Substitutions in an antibody Fv designed against a MurR/RpiR family regulator

The target was a MurR/RpiR family transcriptional regulator from Mesorhizobium.

Target sequence: MANVELLAARPVSQRPMPARNGRPTPPPTLVAALASGPKLVAKHPALGDFLRSRWADAAFMTATGMAEATGLPTTTLIRLLAALGYPNFRSFRDTVRAQLRST

Starting Fv, with heavy (HC) and light (LC) chains each numbered sequentially: VH: EVQLLESGGGLVQPGGSLRLSCAASGFTFSTYSMSWVRQAPGKGLEWVSSISPDSGSTYYADSVKGRFTISRDNSKNTLYLQMNSLRAEDTAVYYCAREYSYLDPSSEEVFVWGQGTTVTVSS VL: QAVLTQPASLSASPGASASLTCTLRSGLSVGDFPIYWYQQKPGSPPQYLLRYGSDSFKQQGSGVPSRFSGSKDASANAGILLISGLQSEDEADYYCMIFLRSRDVFGGGTKLTVL

Computed backbone of the complex, before any changes:
Amino acid sequence: MANVELLAARPVSQRPMPARNGRPTPPPTLVAALASGPKLVAKHPALGDFLRSRWADAAFMTATGMAEATGLPTTTLIRLLAALGYPNFRSFRDTVRAQLRST
Amino acid sequence: EVQLLESGGGLVQPGGSLRLSCAASGFTFSTYSMSWVRQAPGKGLEWVSSISPDSGSTYYADSVKGRFTISRDNSKNTLYLQMNSLRAEDTAVYYCAREYSYLDPSSEEVFVWGQGTTVTVSS
Amino acid sequence: QAVLTQPASLSASPGASASLTCTLRSGLSVGDFPIYWYQQKPGSPPQYLLRYGSDSFKQQGSGVPSRFSGSKDASANAGILLISGLQSEDEADYYCMIFLRSRDVFGGGTKLTVL
């Protein structure tokens, strides 16, 4: 069955689940944040695209690295993540890292 | 099985135009960012352009900005590259590439490449 | 100033190891980015090998032999692709890549010869 629906819309746990076909879903808190604040990410399309398509890369990055990847000043990135419900970069990265540990 | 099949390459004179197509199958095309990457004869890989899943964002290498337009039709599972004002330095094999998507649970590869289509710009 | 610099060529013997470097320009730190690696054999498209952030966060491409591995040398500001137990089929061009300012930025590539 080819299923194209979003699989990670549940804010139940931040522990990664084994994916049926290999890869874990996005962190539920990130899915919820993107759903509740679309105007914020629309103002910053490179950040929005990163969070929707490349969120897992954040596990491998520093705040400086993610700021460089998205073309933002580091302080701006940190403020935007806080507005999305992640009070600092480490909080965001730890959430992403926890989601990925299922492999 | 994931497939990316490029077409539309050929011989064209400088100043001419070509439209490349990439037919995608075996995955949920509409959830992926897509890219074009080219390789001039005997040279390395050069990223050309990328497009977000919903076409809301497009990105271009400085060498092609203003001349090339990336687009997609999610109903046809097809990626496009409109190339105008072609120059000799645009001569290359053009690869269609799919980026990884965590929104598609069948995805196992970070970057999947097509076989390429050859563009030759020569007088 | 190239963003990523790779040596143009490298030779190594069958059964030996090859260490391919990908150096980031000054102003960027290798510790900040996952490094992606691709293999390209003559007449074929590139194929994904692996990405490396750290020993704790890395990902091997599907079907890629475990003798391919990534690492980083922070003092050289470089990502490293290590190929152990070299086989003749490993003779290929190897590219590194980082995602920077919404662009896929490739290194110039290294031609690996297995003699």

All structures and changes in binding were predicted by computation, and none was checked experimentally.

The starting Fv served as the initial baseline. The first design carried LC F99V in CDR-L3, where the phenylalanine lay against target F50, R54 and A69. It ranked far worse, and no reliable binding mode emerged. Valine was probably too short to cover the surface spanned by the ring.

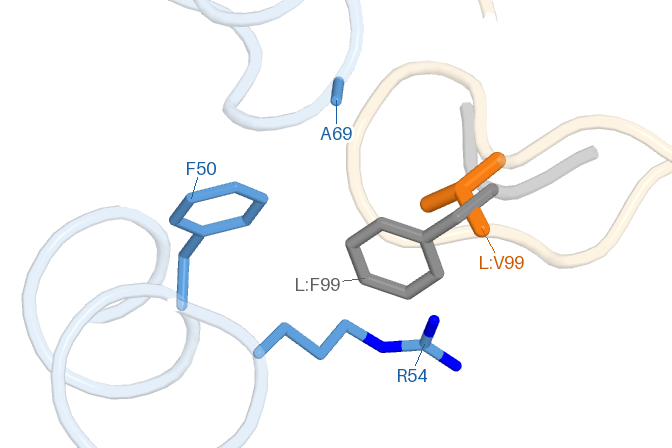
LC F99V beside target F50, R54 and A69, with the old side chain in gray, the new one in orange and target residues in blue. Each close-up shows one of several predicted models, with close polar atoms joined by dashes; the description keeps to bonds found in a majority of the models.

HC Y59P replaced a CDR-H2 tyrosine that hydrogen-bonded to target D49. This design ranked far worse than the baseline, and its placement on the target was uncertain. Proline could not supply that bond and may also have distorted the local backbone.

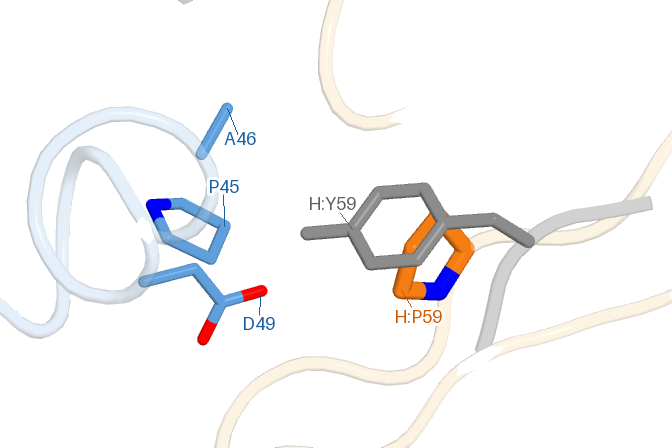
HC Y59P with target P45, A46 and D49.

LC F99Y added a hydroxyl to the ring that contacted target F50, R54 and A69. The ranking was essentially unchanged, and phenylalanine was kept. In a shifted pose, the tyrosine met target R54 and A69 but not F50, while HC Y100 gained contact with target D57. An aromatic ring thus appeared to be the main requirement here.

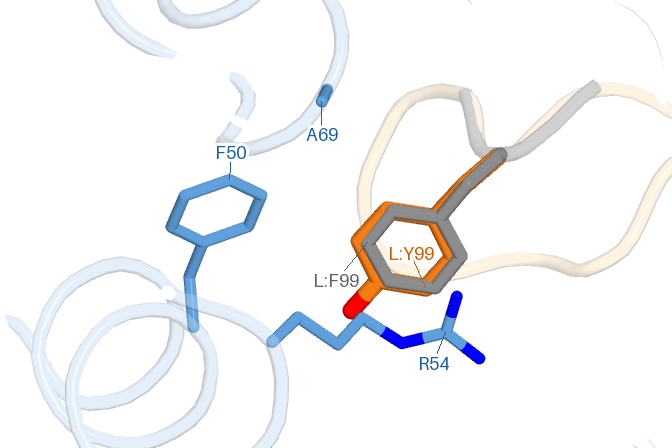
LC F99Y with target F50, R54 and A69.

In CDR-L1, LC P34Y replaced a proline nestled against target D57, F60 and M61. The design ranked far worse. The complex could not be modelled with confidence, possibly because a site suited to compact proline had little room for tyrosine.

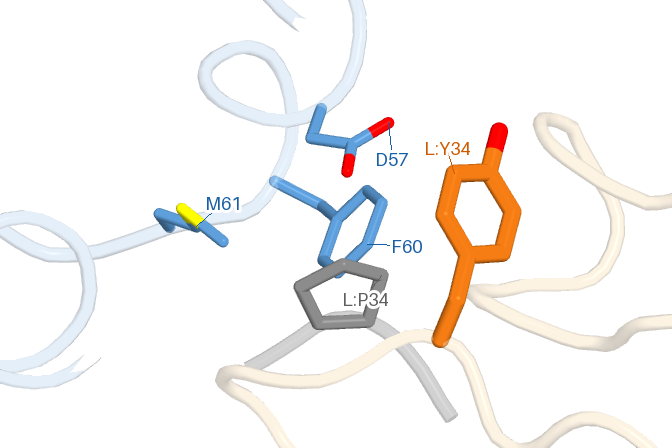
LC P34Y with target D57, F60 and M61.

LC D32F changed a CDR-L1 aspartate that hydrogen-bonded to target T62 and touched T62, T64 and G65. It ranked worse than the baseline. The Fv shifted, leaving phenylalanine against target T64 and G65 and bringing HC Y100 onto target S53. This packing apparently did not make up for the lost polar contact with T62.

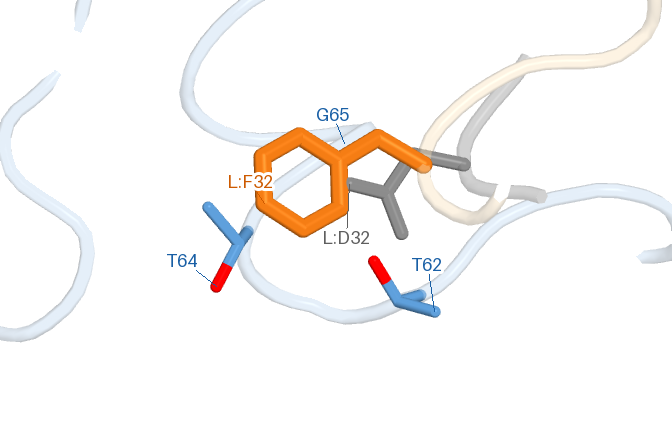
LC D32F with target T62, T64 and G65.

The neighboring substitution, LC F33Y, altered a ring that rested on target E68. The result ranked far worse and gave no dependable pose. The added hydroxyl may have been hard to accommodate on a rigid ring, but the contacts did not explain so large an effect.

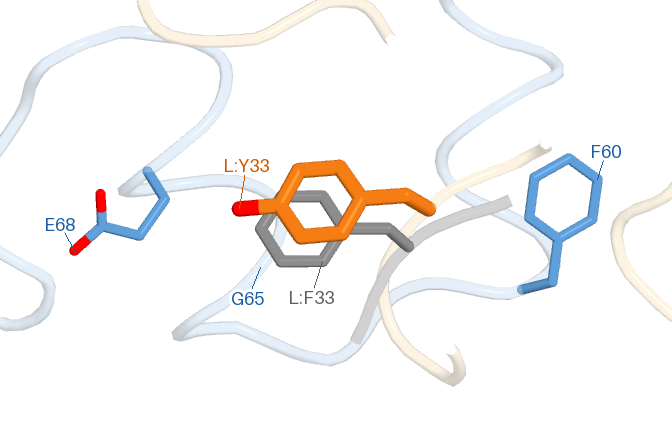
LC F33Y with target F60, G65 and E68.

HC T28A shortened a CDR-H1 threonine that had no consistent contact with the target. The design ranked about level with the baseline and was not retained. The pose moved and alanine only grazed target N21, suggesting a peripheral position.

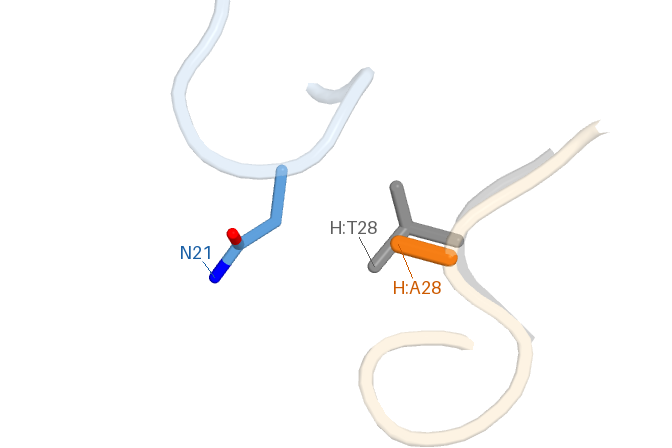
HC T28A near target N21, with the old binder superimposed on the new pose.

LC F99E put a carboxylate in place of the ring lying on target F50, R54 and A69. It ranked far worse, with no well-defined complex. Although glutamate could in principle pair with R54, this partly nonpolar patch seemed to need a broad aromatic face.

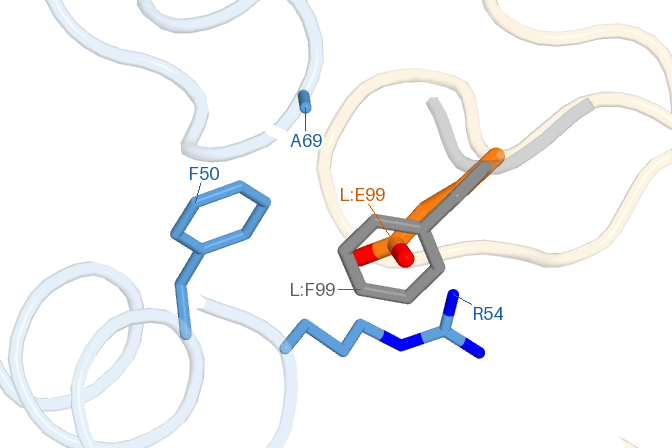
LC F99E superimposed on the earlier design's pose, with target F50, R54 and A69.

The framework substitution LC R51F replaced an arginine that formed a salt bridge with target D57 and leaned on target F60. This design ranked far worse and could not be placed reliably. Phenylalanine offered nonpolar surface but probably left D57 at the interface without its countercharge.

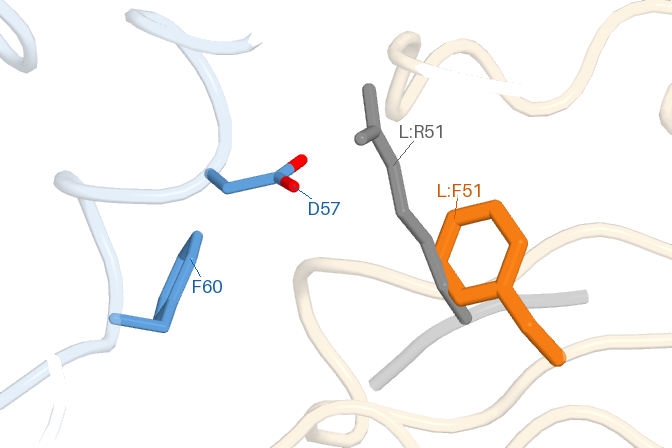
LC R51F with target D57 and F60.

HC E108G removed the side chain of a CDR-H3 glutamate linked to target R23 by a backbone hydrogen bond. The design ranked better and became the baseline. Glycine made no persistent target contact, but the pose shifted and HC Y32 came to lie against target R23. The benefit was probably indirect, perhaps arising from greater loop freedom or the removal of a negative charge.

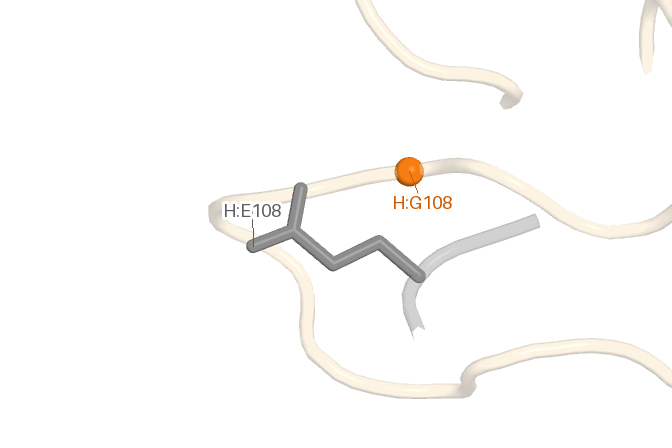
HC E108G with the old binder superimposed on the new pose and no target residue near enough to be drawn.

On this baseline, HC Y102N replaced a CDR-H3 tyrosine that only brushed target R23 and P24. The ranking hardly moved, and tyrosine was kept. Asparagine had no regular partner in the altered pose, suggesting that the ring had contributed little in this background.

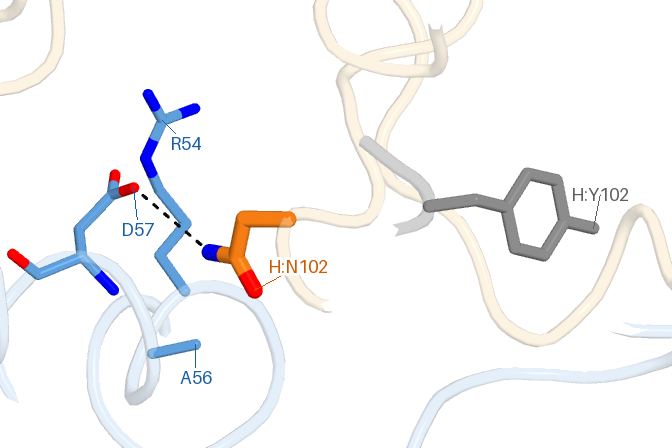
HC Y102N with target R54, A56 and D57, the old binder superimposed on the new pose.

LC P34Y was next introduced into the HC E108G baseline, where the proline contacted target F60 and M61. It ranked far worse. Tyrosine lay against target D57 and F60 in a rearranged interface. HC Y102, HC L103 and LC D32 gained packing with target R54, R52 and G65, respectively, while LC D32, LC F33 and LC R51 lost theirs with target T64, E68 and F60. In both backgrounds, the larger ring probably disturbed the fit of the surrounding LC residues.

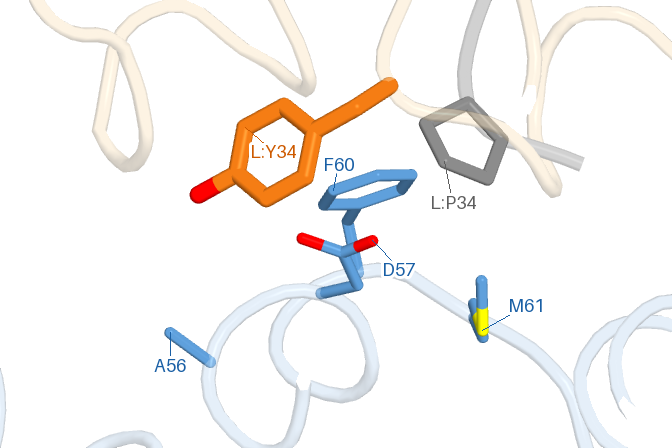
LC P34Y with target A56, D57, F60 and M61.

LC F33R exchanged the CDR-L1 ring resting on target E68 for a flexible, positively charged side chain. This design ranked better, making HC E108G/LC F33R the baseline. The arginine formed a salt bridge with target E68, while LC R101 lost its own bridge to that residue. LC D32 gained a main-chain hydrogen bond with target T62 but also sat near the like charge of E68. Contacts of HC Y32 with target R23 and of LC F99 with target F50 disappeared. Arginine probably complemented the acidic site in a way that neither phenylalanine nor tyrosine could.

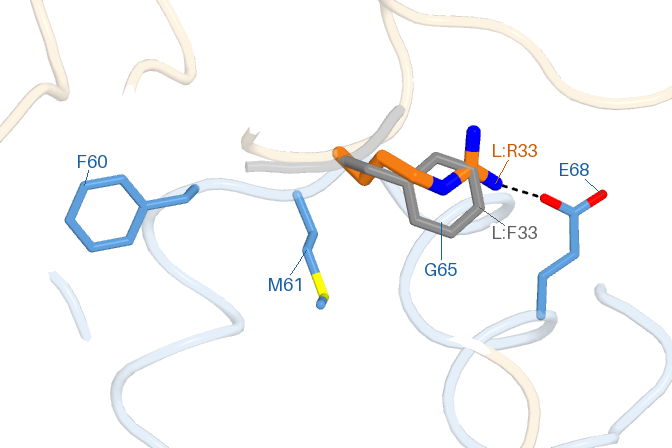
LC F33R with target F60, M61, G65 and E68.

In CDR-L3, LC D104Y replaced an aspartate salt-bridged to target R54. The design ranked on a par with the baseline, which was kept. Tyrosine both hydrogen-bonded to R54 and lay against it, and HC Y59 gained packing with target D49. These contacts plausibly offset the lost ion pair.

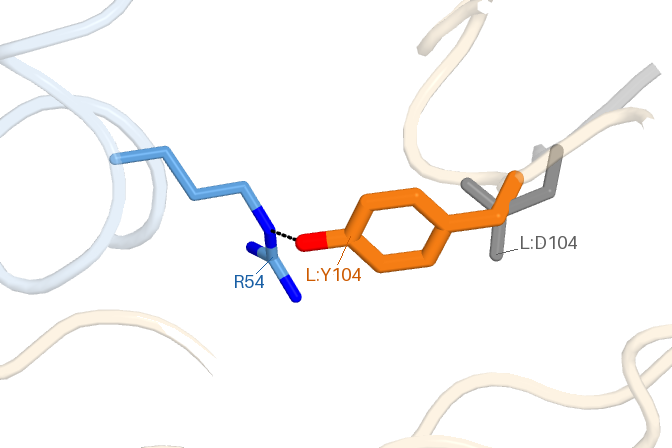
LC D104Y with target R54.

HC T31V placed a nonpolar residue of similar size at a CDR-H1 position with no stable target contact. No clear change in rank followed, and the substitution was not adopted. Valine touched target R23 and shared a backbone hydrogen bond with it. HC T28 reached target N21 and HC Y32 hydrogen-bonded to the backbone of target G22, while LC F57 lost contact with target A59. Extra contacts with this possibly mobile target loop seemed to add little.

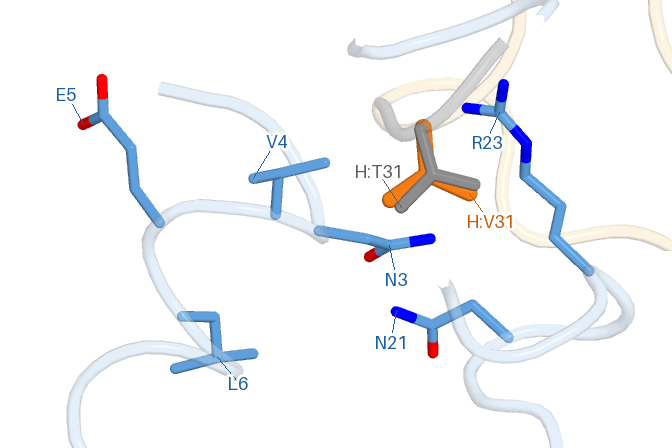
HC T31V with target N3, V4, E5, L6, N21 and R23.

The best design overall was HC E108G/LC F33R, which ranked far better than the starting Fv and had a confidently predicted interface.

Final Fv: VH: EVQLLESGGGLVQPGGSLRLSCAASGFTFSTYSMSWVRQAPGKGLEWVSSISPDSGSTYYADSVKGRFTISRDNSKNTLYLQMNSLRAEDTAVYYCAREYSYLDPSSGEVFVWGQGTTVTVSS VL: QAVLTQPASLSASPGASASLTCTLRSGLSVGDRPIYWYQQKPGSPPQYLLRYGSDSFKQQGSGVPSRFSGSKDASANAGILLISGLQSEDEADYYCMIFLRSRDVFGGGTKLTVL

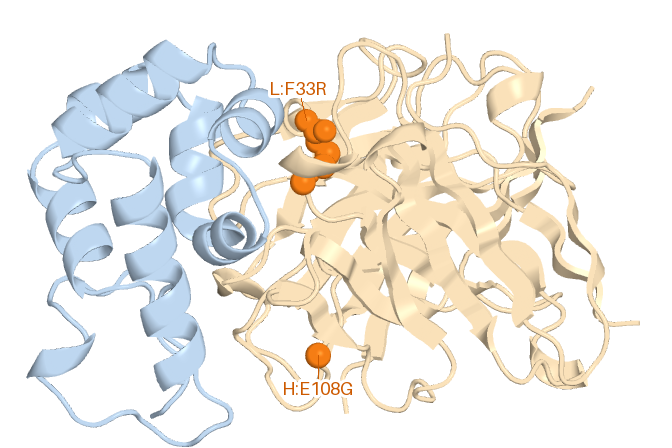
The final complex, with the target in pale blue, the binder in pale orange and the side chains that differ from the start as orange spheres.

Taken together, the predictions favored a binder that engaged the largely helical target surface from D49 to A69, chiefly through the LC. The preferred residues were an aromatic at LC 99 against target R54 and A69, a compact proline at LC 34 against target F60 and M61, and arginines at LC 51 and LC 33 opposite target D57 and E68. LC D32 and HC Y59, hydrogen-bonded to target T62 and D49, were each preferred to the one alternative tried. LC 104 could meet target R54 with either aspartate or tyrosine, and glycine was favored over glutamate at HC 108. The final model also paired HC E99 with target R54, set LC F57 against target A59, F60, R97 and R101, and joined the backbone of LC R101 and S102 to that of target E68 and A69, although these binder positions were not varied.

The predictions disfavored valine or glutamate at LC 99, tyrosine at LC 33 or LC 34, phenylalanine in place of the charged residues at LC 32 or LC 51, and proline at HC 59. Added CDR-H1 contacts with target N21 to R23 brought no evident gain in predicted binding.